# Editing a minibinder against a BolA-like protein

Our starting design is an 85-residue minibinder that lays its third strand alongside a strand of its target, a eukaryotic BolA-like protein.

Target: MFHGPRQAWVEARLRERFTPTHLEVVNESHGPKENESHFFACIVSEEFEGKKALDRHRLVNAALQNPDGTLPFHALRIAAKTPAQWDADSRVPPAPRCAGGDK

Starting design: MLRLVDVVYVDKSDTVFFFFQDEDDENEAYVIQAPLDGDAVIIDLDVEADPDVRDLRREIREFFKDFDVRYSEDGDTVRIRISRR

Binder Asn27, Ala29, Val31 and Gln33 form backbone hydrogen bonds with target Ala80, Ile78, Leu76 and His74, respectively. The binder's first two strands cover the target helix around His57 and the loop beyond it, while a binder loop reaches target His30 and His38. Every structure and outcome here is a computed prediction, with nothing measured at the bench.

## Glu48 to Gly

Q: Is Glu48 to Gly an upgrade?

A: No, it is a predicted sidegrade. Without its side chain, this binder loop position only grazes target His30, so that contact seems dispensable. The starting design remains the current lead.

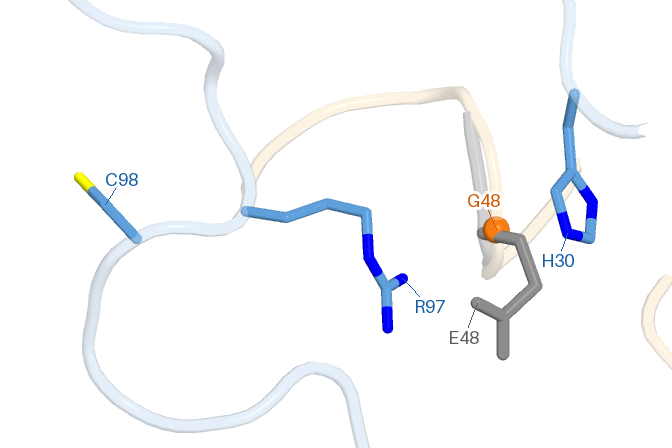
Glu48 to Gly near target His30 and Arg97, with the old side chain gray, the new residue orange and the target blue. In every panel, a dashed line is a polar contact in that particular model; the description keeps to bonds found in a majority of the models.

## Asp6 to Leu, Gln33 to Glu, Asp46 to Asn

Q: Are these edits beneficial together?

A: No, they are predicted to be detrimental. Binder Leu6 cannot keep the salt bridge to target Arg58, Glu33 loses a hydrogen bond to target Phe73's backbone, and Asn46 makes no lasting contact. We cannot separate their costs.

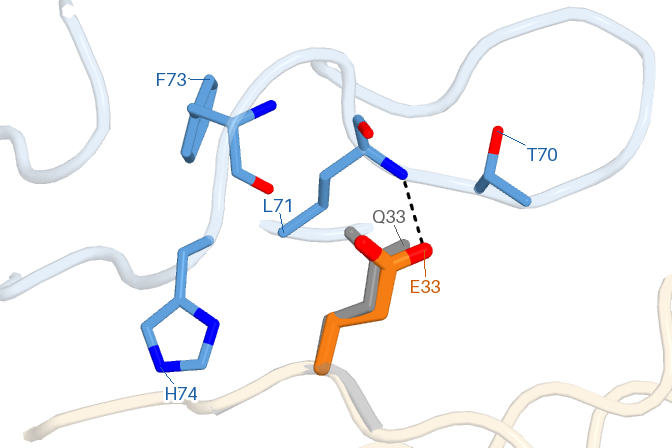
Gln33 to Glu beside target Thr70, Leu71, Phe73 and His74.

## Glu28 to Gly

Q: Would Glu28 to Gly bind better or worse than the current lead?

A: Neither; predicted binding is about the same. This third-strand position gives up its contact with target Pro93, which apparently contributes little.

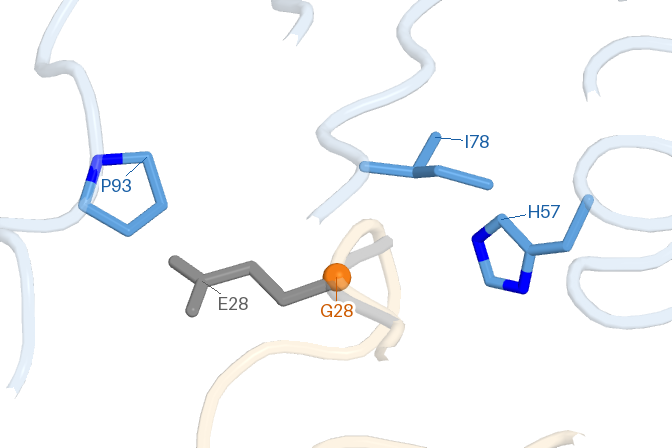
Glu28 to Gly near target His57, Ile78 and Pro93.

## Glu28 to Lys, Glu48 to Ile, Pro51 to Tyr

Q: How would you characterise this combination?

A: Unfavourable: predicted binding suffers. The three positions lose their packing against target Pro93, His30 and Pro96, respectively. Neighbouring loop contacts also rearrange, and no single edit can take the blame.

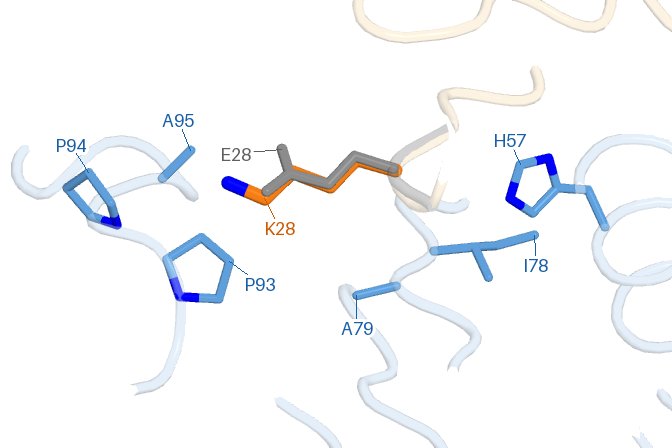
Glu28 to Lys near target His57, Ile78, Ala79 and Pro93.

## Glu48 to Asn

Q: Is Glu48 to Asn an upgrade?

A: No, it is modelled as more of a sidegrade. Asparagine still rests against target His30, suggesting that the binder needs no negative charge here.

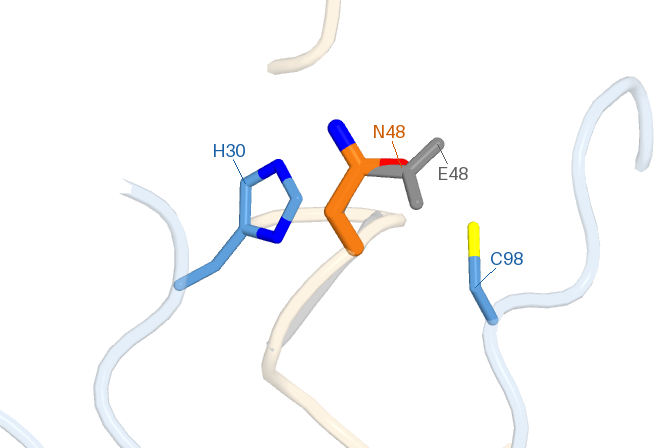
Glu48 to Asn beside target His30 and Cys98.

## Phe19 to Asp

Q: Can Phe19 to Asp be regarded as beneficial?

A: No, the computed effect is detrimental. From the binder's second strand, the ring covers target Leu54, His57, Arg58 and Asn61. Aspartate holds none of them, probably being too short and polar to cover this helix face.

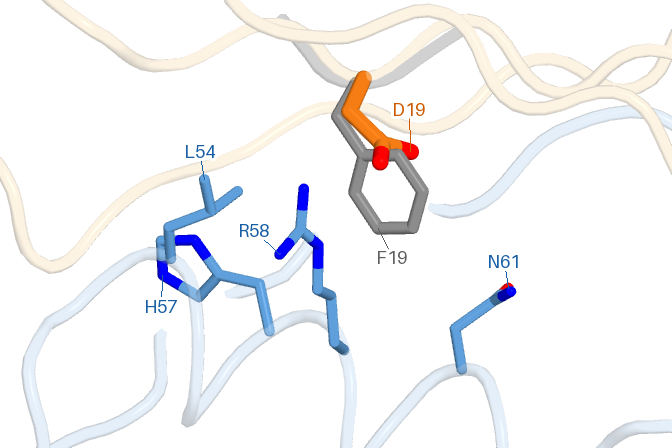
Phe19 to Asp facing target Leu54, His57, Arg58 and Asn61.

## Gln33 to Arg

Q: Would Gln33 to Arg bind better or worse?

A: Worse than the current lead, by prediction. Glutamine hydrogen-bonds to the backbone of target Leu71 and Phe73, whereas arginine keeps only the first of these bonds. The shorter amide seems to fit this loop better.

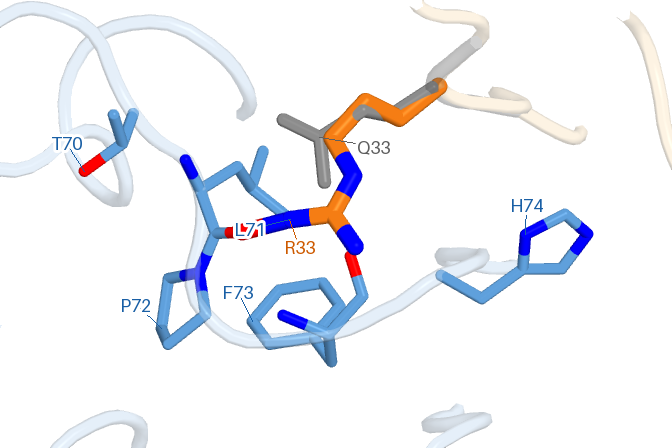
Gln33 to Arg against target Leu71, Phe73 and His74.

## Glu28 to Asp

Q: What effect does Glu28 to Asp have?

A: A neutral one: predicted binding is unaltered. The shorter side chain keeps both the charge and the contact with target Pro93.

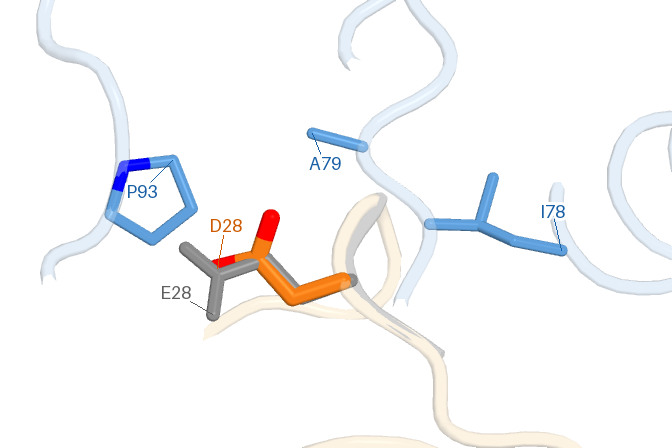
Glu28 to Asp near target Ile78, Ala79 and Pro93.

## Val10 to Gln, Glu28 to Met, Ala29 to Val

Q: Is this trio an upgrade?

A: No, it is a large predicted downgrade. Binder Gln10 gains contact with target Gly69, and Met28 spreads across target Phe40 and Arg77 to Ala79. But Val29 adds bulk against target His57, which binder Phe19 stops touching. Crowding may outweigh the gains, though this variant doesn't isolate it.

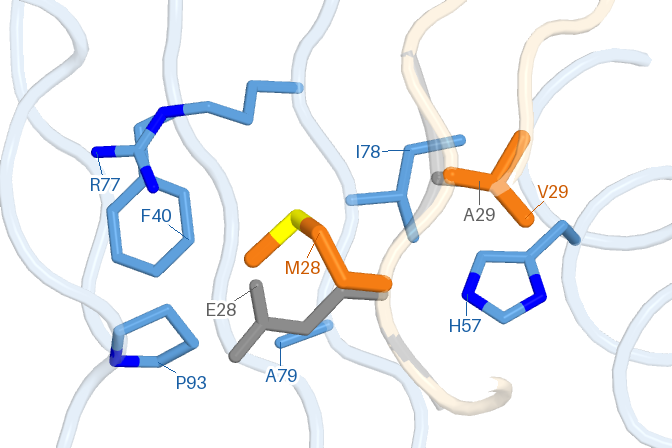
Glu28 to Met and Ala29 to Val among target Phe40, His57, Ile78 and Pro93.

## Glu26 to Lys, Asn27 to Asp, Val47 to Leu

Q: Do these loop edits benefit binding?

A: No, they are predicted to be inconsequential. Binder Asp27 turns a hydrogen bond with target Arg56 into a salt bridge, Lys26 loosens from target Ala53, and position 47 still has no stable contact. Small effects may cancel.

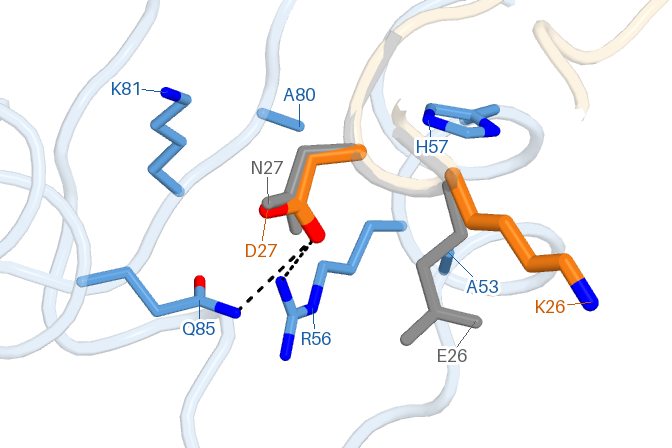
Asn27 to Asp and Glu26 to Lys near target Ala53, Arg56 and Lys81.

## Gln33 to Thr, Asp46 to Ser, Glu48 to Met

Q: Would this variant bind better or worse?

A: It is expected to bind far worse. Binder Thr33 loses the hydrogen bonds to target Leu71, Phe73 and His74, while Ser46 and Met48 merely brush target His30. Position 33 is a plausible culprit, but the other edits may contribute.

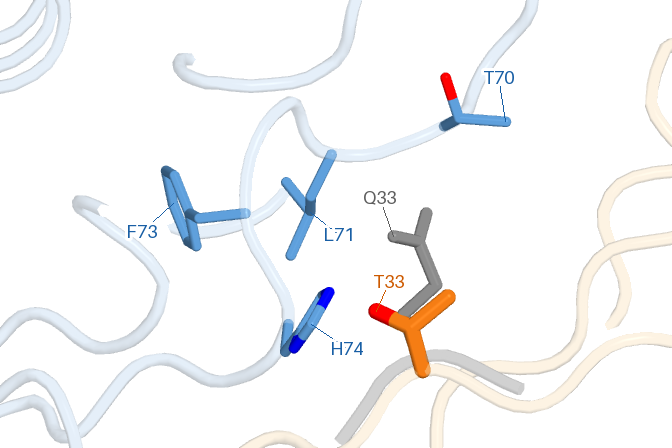
Gln33 to Thr beside target Leu71, Phe73 and His74.

## Ala49 to Pro

Q: How would you characterise Ala49 to Pro?

A: Unfavourable: modelled binding suffers. Alanine nestles against target His30 and His38. Proline leaves both, and binder Asp50 loses its hydrogen bond to target His38, perhaps because proline's constrained backbone reshapes the loop.

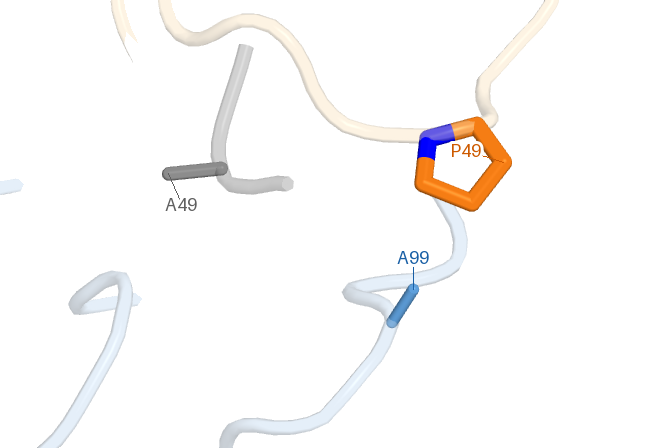
Ala49 to Pro near target Ala99, with the old binder laid onto the new pose.

## Ala29 to Glu

Q: Is Ala29 to Glu an upgrade?

A: No, it is a severe predicted downgrade. Glutamate keeps the strand pairing and adds a hydrogen bond to target His57, yet other binder residues lose packing against target Leu54 and Asn61. The larger, charged side chain probably disturbs how the sheet sits on the helix.

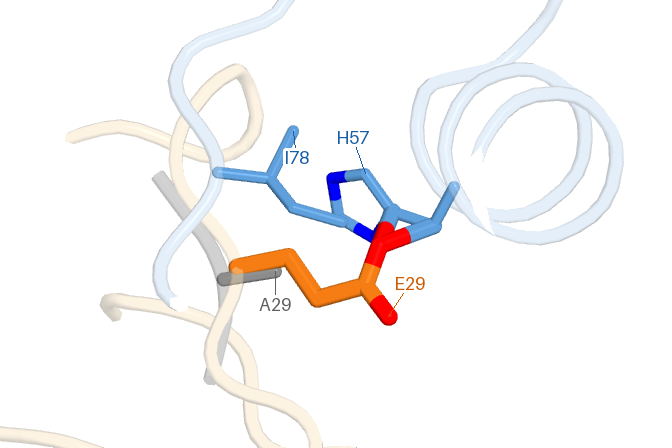
Ala29 to Glu beside target His57 and Ile78.

## Ala29 to Met

Q: Can Ala29 to Met be regarded as beneficial?

A: No, it is predicted to be highly detrimental. Methionine reaches target Leu54, but binder Asp6, Phe17 and Phe19 each lose a helix contact. Since an uncharged replacement also fares badly, size looks like the shared problem.

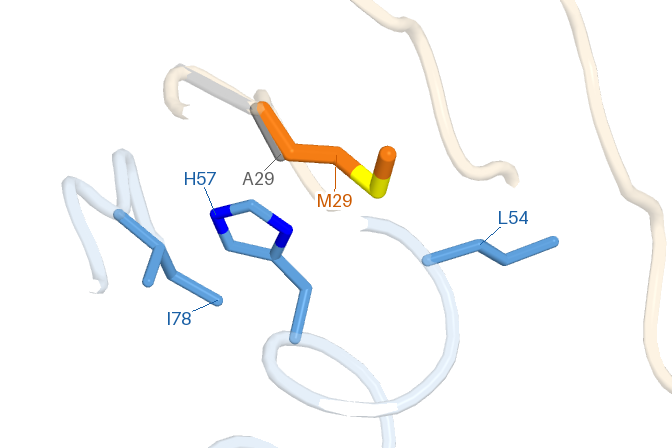
Ala29 to Met beside target Leu54, His57 and Ile78.

## Gln21 to Met, Asn27 to Ser, Tyr30 to Leu

Q: Would this variant bind better or worse?

A: Better, by prediction, and it replaces the starting design as the current lead. On the binder's second strand, Met21 settles against target Ala53 and His57, which glutamine only skims. Ser27 gives up hydrogen bonds to target Arg56, His57 and Gln85 but stays paired with target Ala80, and Leu30 retains only target Arg77. Added nonpolar packing on the helix may explain the gain, though the credit belongs to all three edits together.

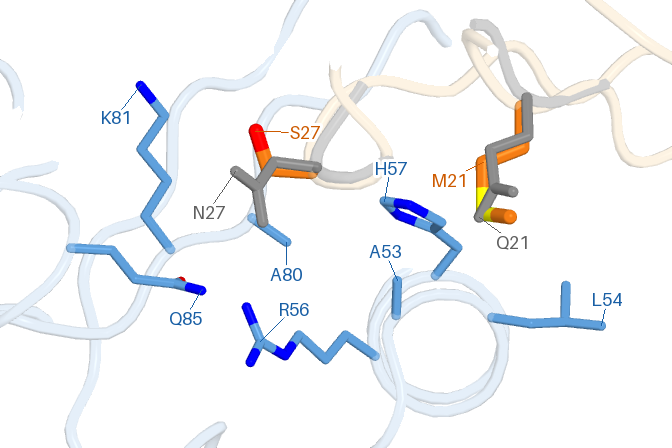
Asn27 to Ser and Gln21 to Met near target Ala53, Arg56, His57 and Ala80.

## Asp6 to Ala, Ser27 to Val, Glu28 to His

Q: What effect does this combination have?

A: A very unfavourable one: predicted binding falls far below the current lead's. Alanine cannot form Asp6's salt bridge to target Arg58, but the binder's placement is too uncertain for contacts to explain the result.

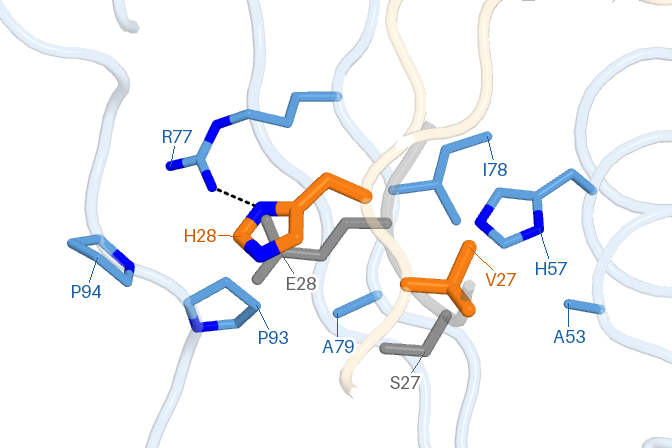
Ser27 to Val and Glu28 to His, with target Ala53, His57 and Ala79.

## Val31 to His

Q: Is Val31 to His an upgrade?

A: No, it is a computed sidegrade. Histidine stays paired with target Leu76, reaches target His57 and Ile78, and hydrogen-bonds to target Asn61. Meanwhile, binder Phe19 loses target Leu54 and His57, possibly offsetting those gains.

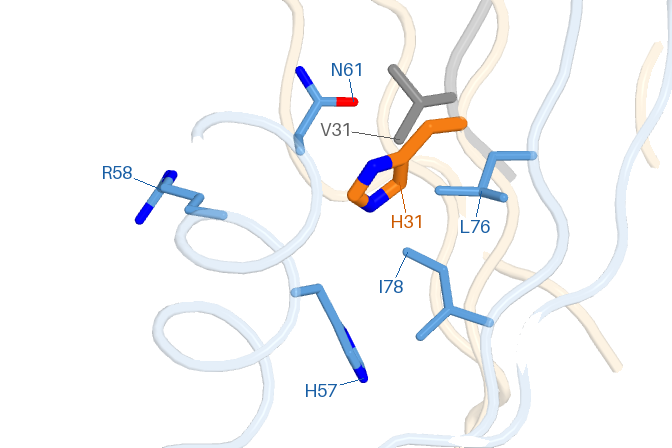
Val31 to His among target His57, Asn61, Leu76 and Ile78.

## Ser13 to His

Q: Is Ser13 to His beneficial?

A: No, the predicted effect is detrimental. Histidine preserves serine's contacts with target Asp68, but neighbouring binder Lys12 loses its hold on target Pro67 and Asp68. The ring may be awkward where these two loops meet.

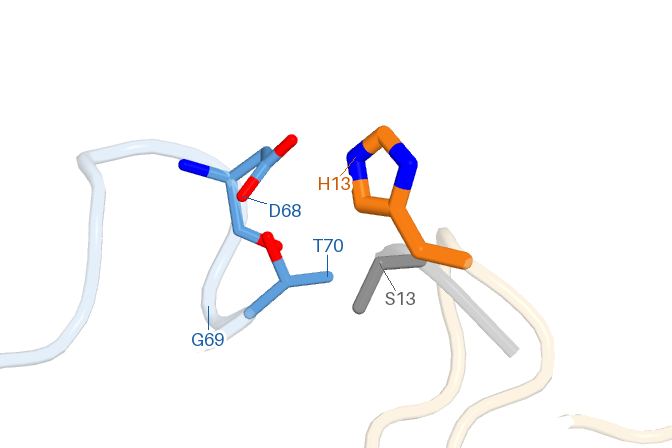
Ser13 to His beside target Asp68, Gly69 and Thr70.

## Glu48 to Gly

Q: Would Glu48 to Gly, made on the current lead, bind better or worse?

A: It is predicted to bind better, and the edit is kept. Binder positions 46 and 48 loosen from target His30, while binder Ile32 gains contact with target His74. Glycine's flexibility might help, but the contacts don't clearly explain why the same edit is neutral in the starting design.

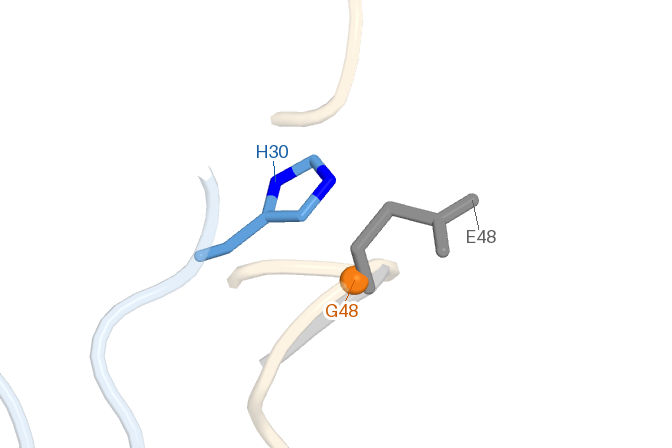
Glu48 to Gly beside target His30.

## What this target wants

The best design overall carries Gln21 to Met, Asn27 to Ser, Tyr30 to Leu and Glu48 to Gly, and is predicted to bind better than the start.

Final design: MLRLVDVVYVDKSDTVFFFFMDEDDESEALVIQAPLDGDAVIIDLDVGADPDVRDLRREIREFFKDFDVRYSEDGDTVRIRISRR

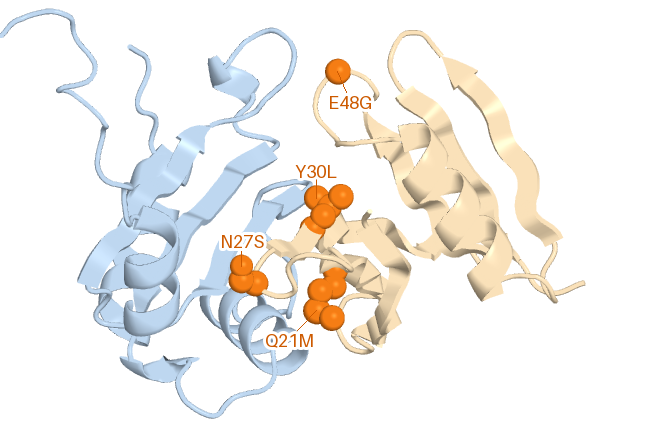
The final complex, with the target pale blue, the binder pale orange and side chains that differ from the start as orange spheres.

The predictions favour a binder that pairs its backbone with target His74 through Ala80 and fits closely against the neighbouring helix. On the binder, that means a small Ala29, an aromatic Phe19 over the helix, and the Gln33 amide bonding to the target's loop backbone. Met21 and the acidic Asp6, opposite target Arg58, also look useful, although their evidence comes from combined edits.

In the binder's loops, the predictions favour small residues: Ser13, Ala49 and, depending on the background, Gly48. Position 28 tolerates shorter side chains, and position 31 accepts histidine. They disfavour bulk at 29, aspartate at 19, arginine at 33, histidine at 13 and proline at 49, and they suggest weighing every new contact against those it displaces.